Reshaping a nanobody surface to fit a helical repeat protein

The target is a tetratricopeptide repeat protein from Planctomycetota, and the chain used here may be only one domain of it. Proteins of this family are built from paired helices and commonly serve as docking surfaces for other proteins.

Target sequence: MRGDLQWHKTELAAREANGRGDRELAIQLMAQAVTEARDPSLPWHELQSALAGSALFHEHVTFDFALAMAHYRESHEILSSNIGADARESVSFAECMAECAAKLLDDSD

The binder is a nanobody, a single antibody domain that usually grips its partner through three loops, CDR1, CDR2 and CDR3.

Starting nanobody: QVQLQESGGGLVQAGGSLRVSCAASGRRSIRGPIAWFRQAPGKEREFLAAMMFFGHAYYGDSVRGRFTISRDYAKNSVDLQLDGLRPEDTAVYYCAASSSWGNFLSEESYDYWGQGTQVTVSS

In silico complex, binder last:
Amino acid sequence: MRGDLQWHKTELAAREANGRGDRELAIQLMAQAVTEARDPSLPWHELQSALAGSALFHEHVTFDFALAMAHYRESHEILSSNIGADARESVSFAECMAECAAKLLDDSD
Amino acid sequence: QVQLQESGGGLVQAGGSLRVSCAASGRRSIRGPIAWFRQAPGKEREFLAAMMFFGHAYYGDSVRGRFTISRDYAKNSVDLQLDGLRPEDTAVYYCAASSSWGNFLSEESYDYWGQGTQVTVSS
Repeated sequence: MRGDLQWHKTELAAREANGRGDRELAIQLMAQAVTEARDPSLPWHELQSALAGSALFHEHVTFDFALAMAHYRESHEILSSNIGADARESVSFAECMAECAAKLLDDSD
Repeated sequence: QVQLQESGGGLVQAGGSLRVSCAASGRRSIRGPIAWFRQAPGKEREFLAAMMFFGHAYYGDSVRGRFTISRDYAKNSVDLQLDGLRPEDTAVYYCAASSSWGNFLSEESYDYWGQGTQVTVSS
């Protein structure tokens, strides 16, 4: 893919593995993508995006709400420190975190 | 439930530009990708670009460097800027949204579709 970073390619591979039903490989590839995005030479929004993608994956696919919350929390900290907690994107992010937190407490999802 | 409405299509000369917009409405936000596809007469629907919920975009090979996807949080829209248009870009342009975490290149991964907006590029 043109212009794609390595972690972008790894995330796409995770989505493809999940689509085939290979959940274990999707989990491994998503974790790998987050690791690749931690490269300090990358702009801040790369890791922020990778963590958000991992959080969504664990909230909606694996139902590991604790891991989802950990990644939402770290992603939100990066986002808020760079654009401010009151920015519309930061507020929208916090709404997602609140929904996931409710699922973690309720366990009935 | 999400409703999608495309706008901004029209007639343009080769080499020209258009901006198409996908307005989403509904009380709950979409958590999956929002994408643009197109379909020319007699052809299969083609993936153009997708905007992930929190951040980065992916582009199809045929449109890289010419099309730019962006999100406008104030309007709750996902826009596609179409530059360097050619007659072969003539198609109906569709916005699609997914509620799931899946293969965003595949049209089967998208649960909600707009009705489309026609883009016609004259030579």

Residues are numbered sequentially along each chain. The site lies mostly on target helices and mixes greasy residues (Leu12, Leu56, Phe57, Val61, Phe93) with charged ones (Glu11, Arg15, Glu99). CDR2 and CDR3 cover most of it, while Arg31 in CDR1 forms a salt bridge with target Glu99. Each variant below changes the nanobody only and is compared with the incumbent, the best design so far. The structures, and every gain, loss or tie reported, are computed estimates, not measurements.

The first variant combines Met52Glu and Phe54Val in CDR2. Met52 makes only slight contact with target Arg15; Phe54 lies against Ala52, Phe93 and Cys96, and its backbone hydrogen-bonds to Ser49. The variant ranks worse, so the incumbent stays. Glu52 gains a salt bridge with Arg15, and Val54 keeps greasy contacts, adding Leu56. Perhaps the smaller Val fills the site less well than the aromatic ring, but the pair cannot be separated.

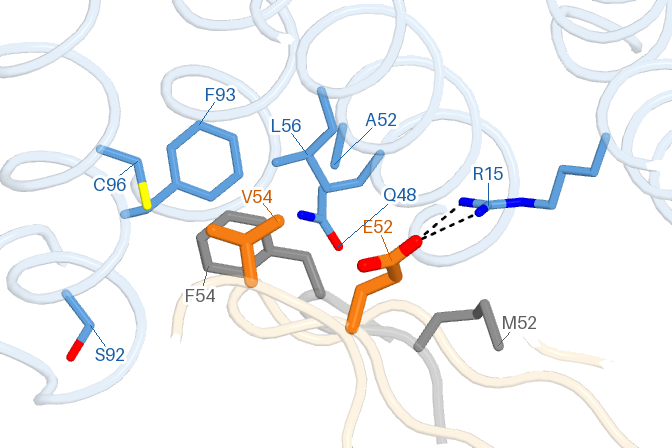
Met52Glu and Phe54Val near target Arg15, Leu56, Phe93 and Cys96, with old side chains in gray, new ones in orange and target residues in blue. The close-ups each come from a single predicted structure, whose polar contacts are dashed; a bond that most other predictions lack is treated as absent in the text.

Next comes Trp101Lys in CDR3. Trp101 spreads over target Ala14, Arg15, Asn18, Met30, Leu56, Phe57 and Val61, and its side chain hydrogen-bonds to the backbone of Gly53. The variant is predicted to bind far worse and is dropped. Lys101 has no reliable modelled position, so its contacts are unknown. A likely reason is that a charged, flexible chain replaces a broad aromatic one on a largely greasy surface.

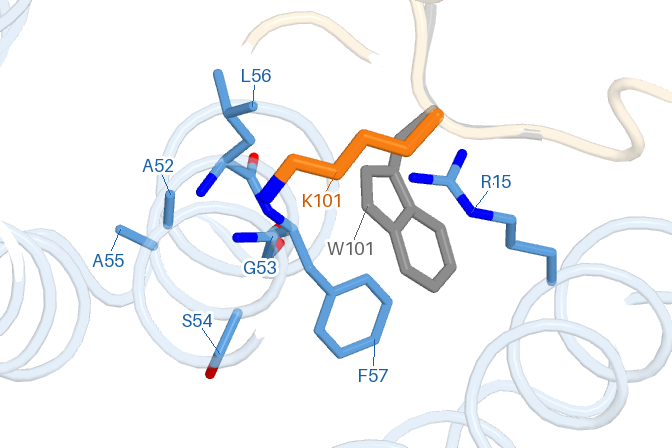
Trp101Lys laid onto the incumbent's pose, near target Arg15, Gly53, Leu56 and Phe57.

The neighboring position is tested with Gly102Thr. Gly102 has no side chain, and its backbone hydrogen-bonds to target Arg15. This substitution is predicted to destabilize the complex strongly, and Gly102 is retained. The model does not place Thr102 with confidence; the added side chain may crowd a spot where glycine fits.

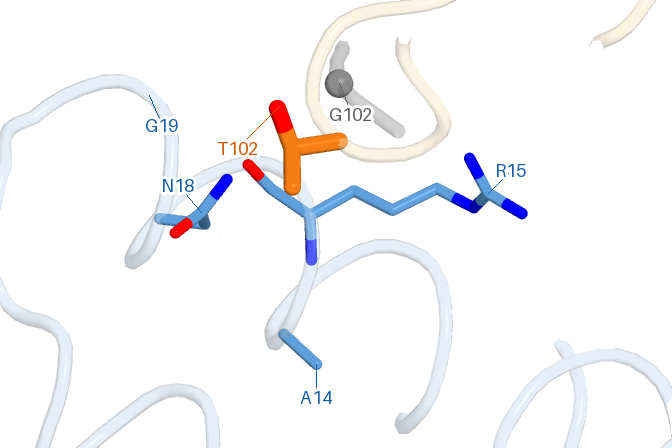
Gly102Thr laid onto the incumbent's pose, near target Ala14, Arg15, Asn18 and Gly19.

Trp101Arg and Gly102Gln then change both CDR3 residues together, replacing the broad aromatic contact and the glycine beside it. The variant is expected to be a far weaker binder, and the incumbent is unchanged. Neither new residue is placed reliably. Losing the aromatic surface and adding bulk at 102 could both contribute, but this pair cannot divide the blame.

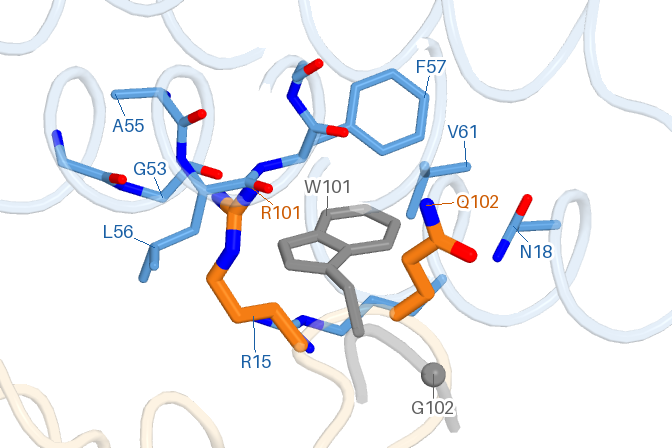
Trp101Arg and Gly102Gln laid onto the incumbent's pose, near target Arg15, Asn18, Leu56, Phe57 and Val61.

Another variant pairs Tyr58Glu in CDR2 with Phe104Met in CDR3. Tyr58 rests on target His8 and hydrogen-bonds to Glu11; Phe104 covers Leu12 and Arg15. The result ranks far worse, and neither substitution is kept. The new contacts cannot be read with confidence. One plausible problem is Glu58, which would bring negative charge toward the target's own Glu11; the part played by Met104 remains unclear.

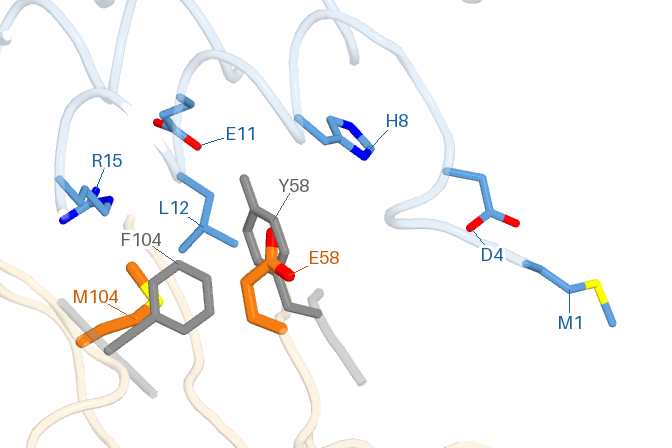
Tyr58Glu and Phe104Met near target His8, Glu11, Leu12 and Arg15.

Phe53Met is combined with Gly102Ala. Phe53 in CDR2 touches target Leu56 and Cys96, while Gly102 supplies the backbone hydrogen bond to Arg15. The complex is predicted to be much less stable, so both original residues remain. With no dependable pose for either replacement, the cause is open; even the small methyl group of Ala102 may be unwelcome, but Met53 could also contribute.

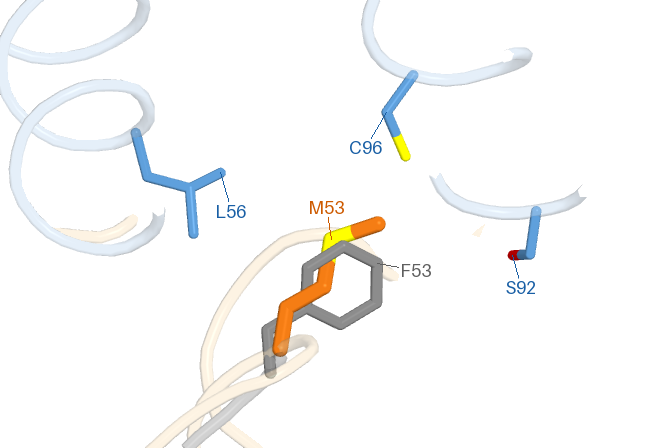
Phe53Met near target Leu56, Ser92 and Cys96.

Met52Trp and Phe54Ile return to CDR2, enlarging a residue that makes little contact and replacing the ring that lies against Ala52, Phe93 and Cys96. This variant ranks worse and is not carried forward. Its side chains are not placed reliably. Losing the aromatic ring at 54 may matter, though Trp52 is an equally open suspect.

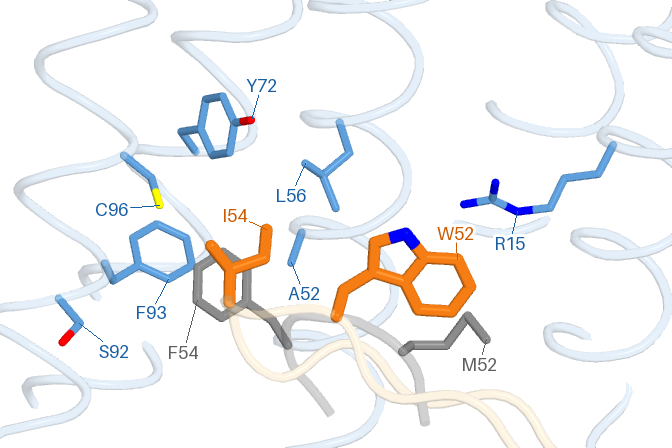
Met52Trp and Phe54Ile near target Arg15, Ala52, Leu56, Phe93 and Cys96.

Trp101Leu asks whether a greasy but non-aromatic side chain can replace Trp101 across Leu56, Phe57, Val61 and their neighbors. The prediction is far weaker binding, and Trp101 stays. Leu101 lacks a confident placement. Its smaller, non-aromatic side chain probably covers less of this broad patch, and it cannot make the side-chain hydrogen bond to Gly53.

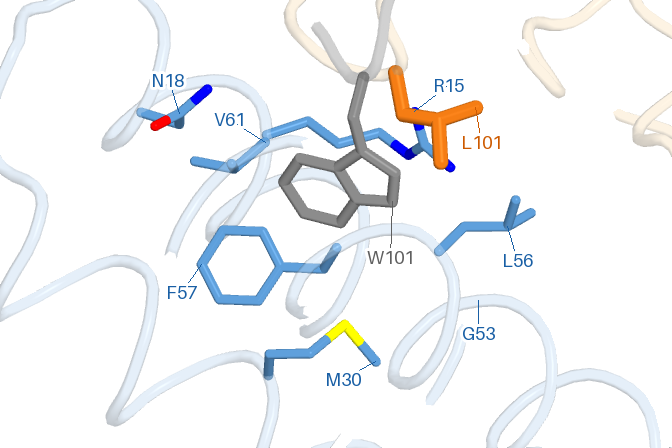
Trp101Leu laid onto the incumbent's pose, near target Asn18, Met30, Leu56, Phe57 and Val61.

Phe54Gln and Trp101Ile alter both loops at once, at the ring facing Phe93 and at the large aromatic facing Leu56 and Phe57. The variant is expected to bind worse, leaving the incumbent in place. Neither new side chain has a clear modelled position. Both substitutions remove an aromatic group, and Gln54 also brings polarity to a greasy area, so either could be at fault.

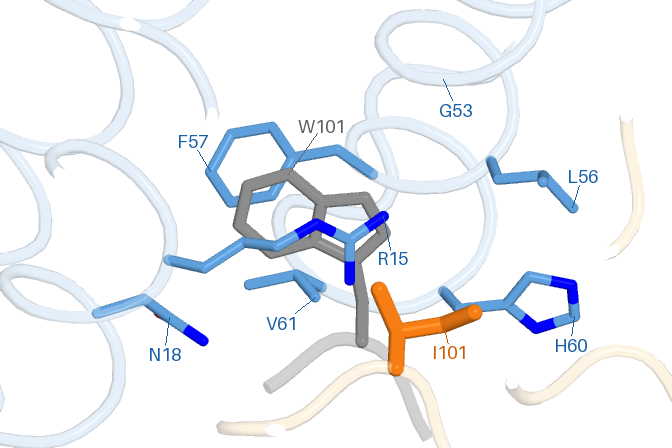
Trp101Ile near target Asn18, Leu56, Phe57, His60 and Val61.

Phe54Ile is now tested alone. The original ring touches target Ala52, Phe93 and Cys96, with a backbone hydrogen bond to Ser49. The variant ranks worse, and Phe54 is kept. Ile54 touches Gln48 and Phe93, but the contacts with Ala52 and Cys96 disappear. Greasiness alone therefore seems insufficient here; the flat aromatic ring probably covers the site better.

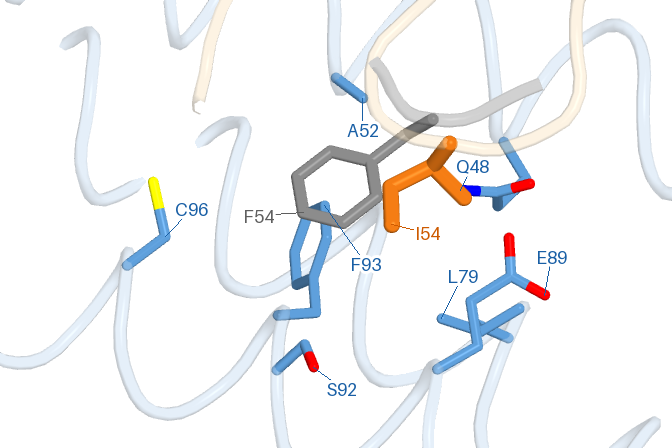
Phe54Ile near target Gln48, Ala52, Phe93 and Cys96.

Trp101Pro puts a compact, rigid residue where Trp101 makes its wide contact and bonds to the backbone of Gly53. It is predicted to destabilize the complex severely, and the incumbent holds. Pro101 is not modelled with confidence. It offers little surface to replace the aromatic side chain, and it may also disturb the loop.

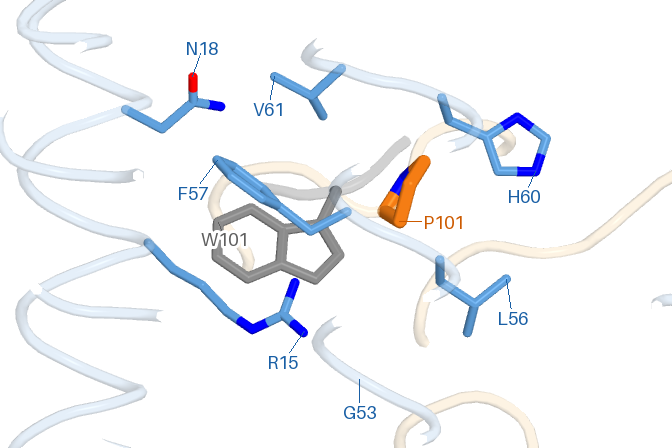
Trp101Pro near target Arg15, Asn18, Leu56, Phe57 and Val61.

Gly55Tyr adds a large side chain in CDR2, where Gly55 only grazes target Ser49. The variant ranks worse and is set aside. Tyr55 reaches Trp44 and His45, but the whole pose shifts: Phe53 gains Ala52 and Phe93, while Phe54 gains Glu89 and loses Ala52 and Cys96. The new aromatic contact may cost more in displaced neighbors than it returns.

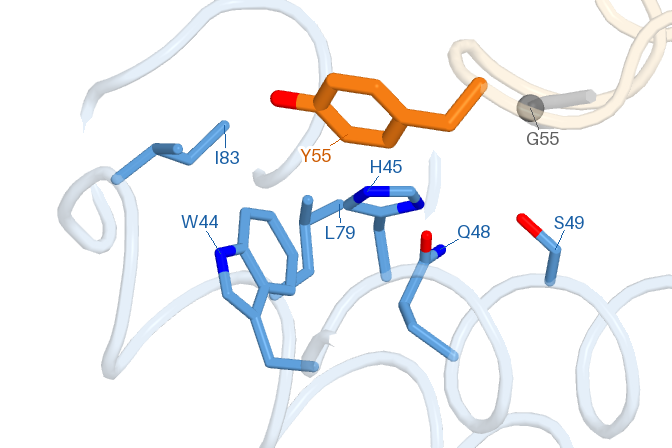
Gly55Tyr near target Trp44, His45, Gln48 and Ser49.

Phe54Tyr and Tyr58Phe effectively exchange a hydroxyl group between two CDR2 positions. Phe54 occupies a greasy area; Tyr58 touches His8 and hydrogen-bonds to Glu11. The variant is predicted to bind far worse, and the exchange is rejected. The modelled contacts are not dependable. Phe58 has no hydroxyl with which to bond to Glu11, while Tyr54 brings one to a greasier site; either may contribute.

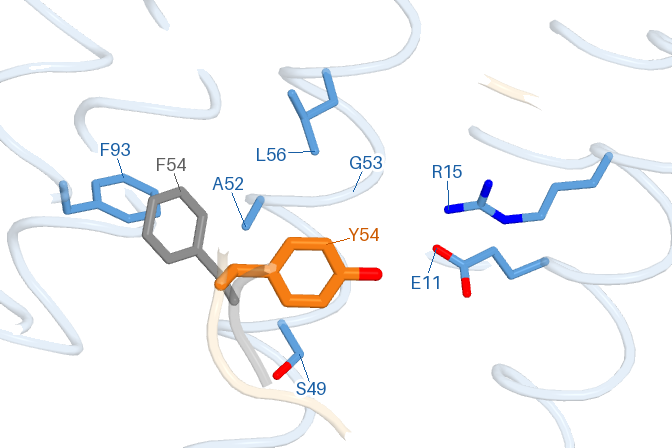
Phe54Tyr near target Ser49, Ala52, Leu56 and Phe93.

Phe54Trp keeps an aromatic residue against Ala52 and Phe93 but makes it larger. It is expected to be a weaker binder, so Phe54 remains. Trp54 touches Ser49, Ala52, Gly53, Leu56 and Phe93, and contacts appear elsewhere from Arg31 to Glu99 and from Tyr59 to Arg2. The contact list does not explain the loss; the larger ring may simply fit less well.

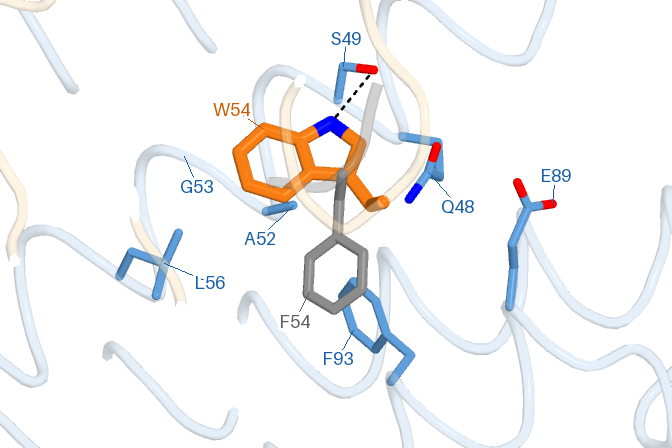
Phe54Trp near target Ser49, Ala52, Gly53, Leu56 and Phe93.

Trp101Phe is paired with Asn103Asp. Trp101 has its broad aromatic contact, while Asn103 lies loosely near target Leu12, Arg15 and Glu16. This variant ranks about level with the incumbent, which is retained. Phe101 touches Leu56, His60 and Val61, and its backbone bonds to Asn18. Asp103 forms a backbone bond with Arg15, but Gly102 loses its own, and Asp103 sits close to like-charged Glu16. These gains and costs may roughly cancel.

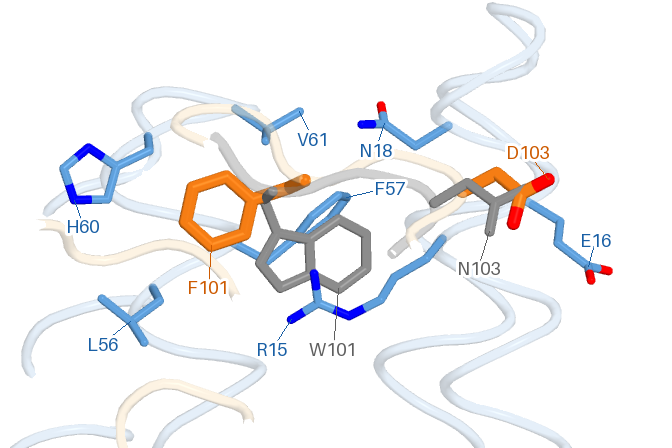
Trp101Phe and Asn103Asp near target Arg15, Glu16, Asn18, Leu56 and Val61.

Gly55Glu and Asn103Gln change two residues that make only light contact, near Ser49 and near Leu12, Arg15 and Glu16 respectively. The variant ranks far worse and is discarded. Neither replacement has a trustworthy pose, and the contacts do not explain the size of the loss. A charged side chain in place of Gly55 may be poorly tolerated, but Gln103 cannot be excluded.

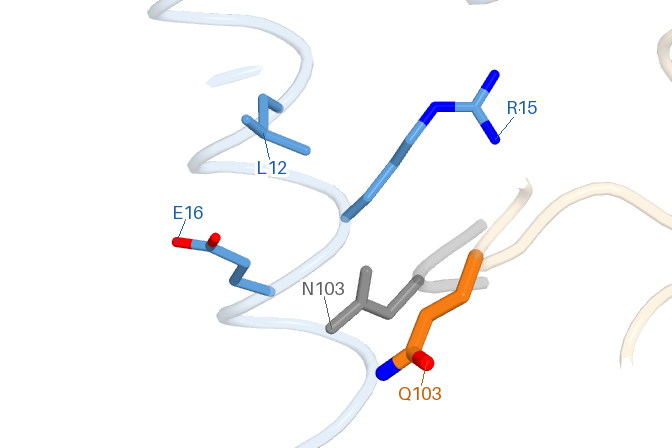
Asn103Gln near target Leu12, Arg15 and Glu16.

Phe53Pro joins Trp101Phe. Phe53 touches Leu56 and Cys96; Trp101 makes the wide contact already described. The pair is predicted to bind better and becomes the new incumbent, with both substitutions carried forward. Pro53 keeps Leu56, while Phe101 touches Leu56, Phe57 and Val61 and gains a backbone bond to Asn18. Phe54 now bonds through its backbone to Gln48 and touches Ser92, though it loses Ala52. Phe101 may preserve enough aromatic contact, but the gain belongs to the pair.

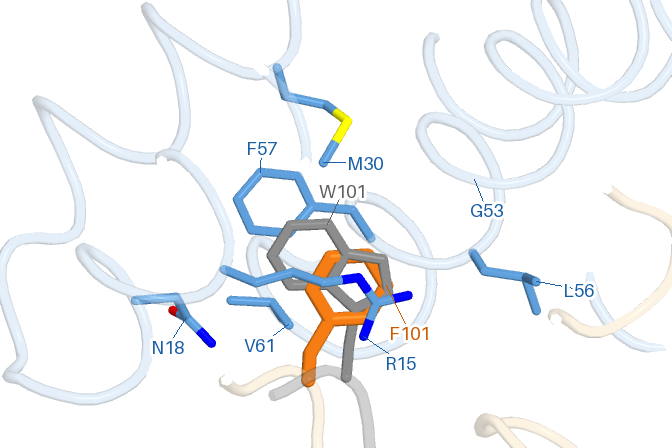
Trp101Phe near target Asn18, Gly53, Leu56, Phe57 and Val61.

Phe104Ile is built on that new incumbent. Phe104 lies against target Leu12 and Arg15. The substitution is predicted to stabilize the complex by a large margin, and it is adopted. Ile104 touches the same two residues, so its direct contacts do not explain the gain. Elsewhere, His56 hydrogen-bonds to Glu11 and touches Ser49, and Tyr58 reaches Leu12, while Asn103 loses Glu16. The smaller Ile may let these neighbors settle better.

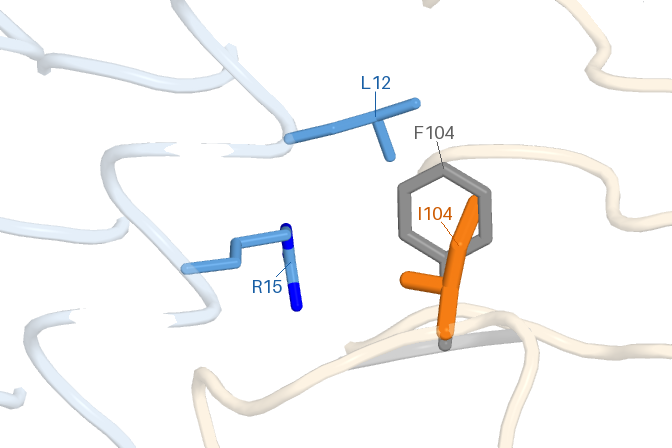
Phe104Ile near target Leu12 and Arg15.

The overall best design is therefore the starting nanobody with Phe53Pro, Trp101Phe and Phe104Ile. It ranks far better than the start, and its interface is modelled with confidence.

Final nanobody: QVQLQESGGGLVQAGGSLRVSCAASGRRSIRGPIAWFRQAPGKEREFLAAMMPFGHAYYGDSVRGRFTISRDYAKNSVDLQLDGLRPEDTAVYYCAASSSFGNILSEESYDYWGQGTQVTVSS

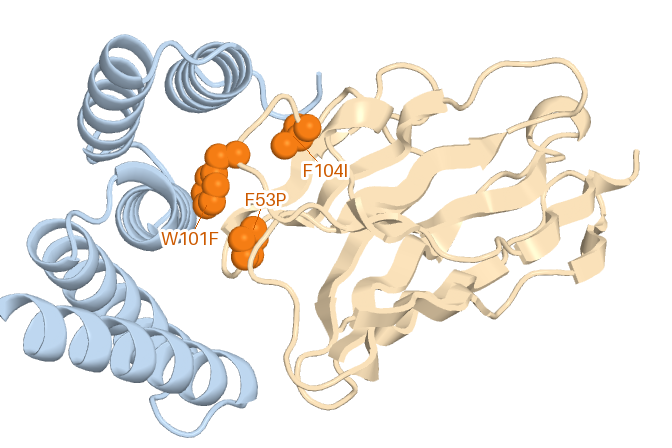
The whole final complex, with the target in pale blue, the nanobody in pale orange and the changed side chains as orange spheres.

For this target, the predictions favor a greasy, aromatic core flanked by a few well-placed polar contacts. Position 101 needs an aromatic side chain over Leu56, Phe57 and Val61: Phe appears in the tied and improved pairs, while Lys, Leu and Pro each fail alone. Position 54 favors Phe beside Phe93 and Cys96; Ile and Trp are each predicted to be worse. Position 104 favors compact, greasy Ile against Leu12 and Arg15, at least alongside Pro53 and Phe101. Pro53 is favorable together with Phe101, but its own share is unknown.

Gly102 is best left alone, since Thr is strongly disfavored and its backbone bond to Arg15 persists in the final model. Gly55 also looks worth keeping, as Tyr there shifts the pose. Tyr58 and His56 both meet Glu11 through hydrogen bonds, and Arg31 pairs with Glu99. Tyr58 is tested only in combinations, so the case for keeping it is suggestive. The main things to avoid are charged or small non-aromatic residues at 101, added bulk at 102, and, more tentatively, negative charge near Glu11 or Glu16.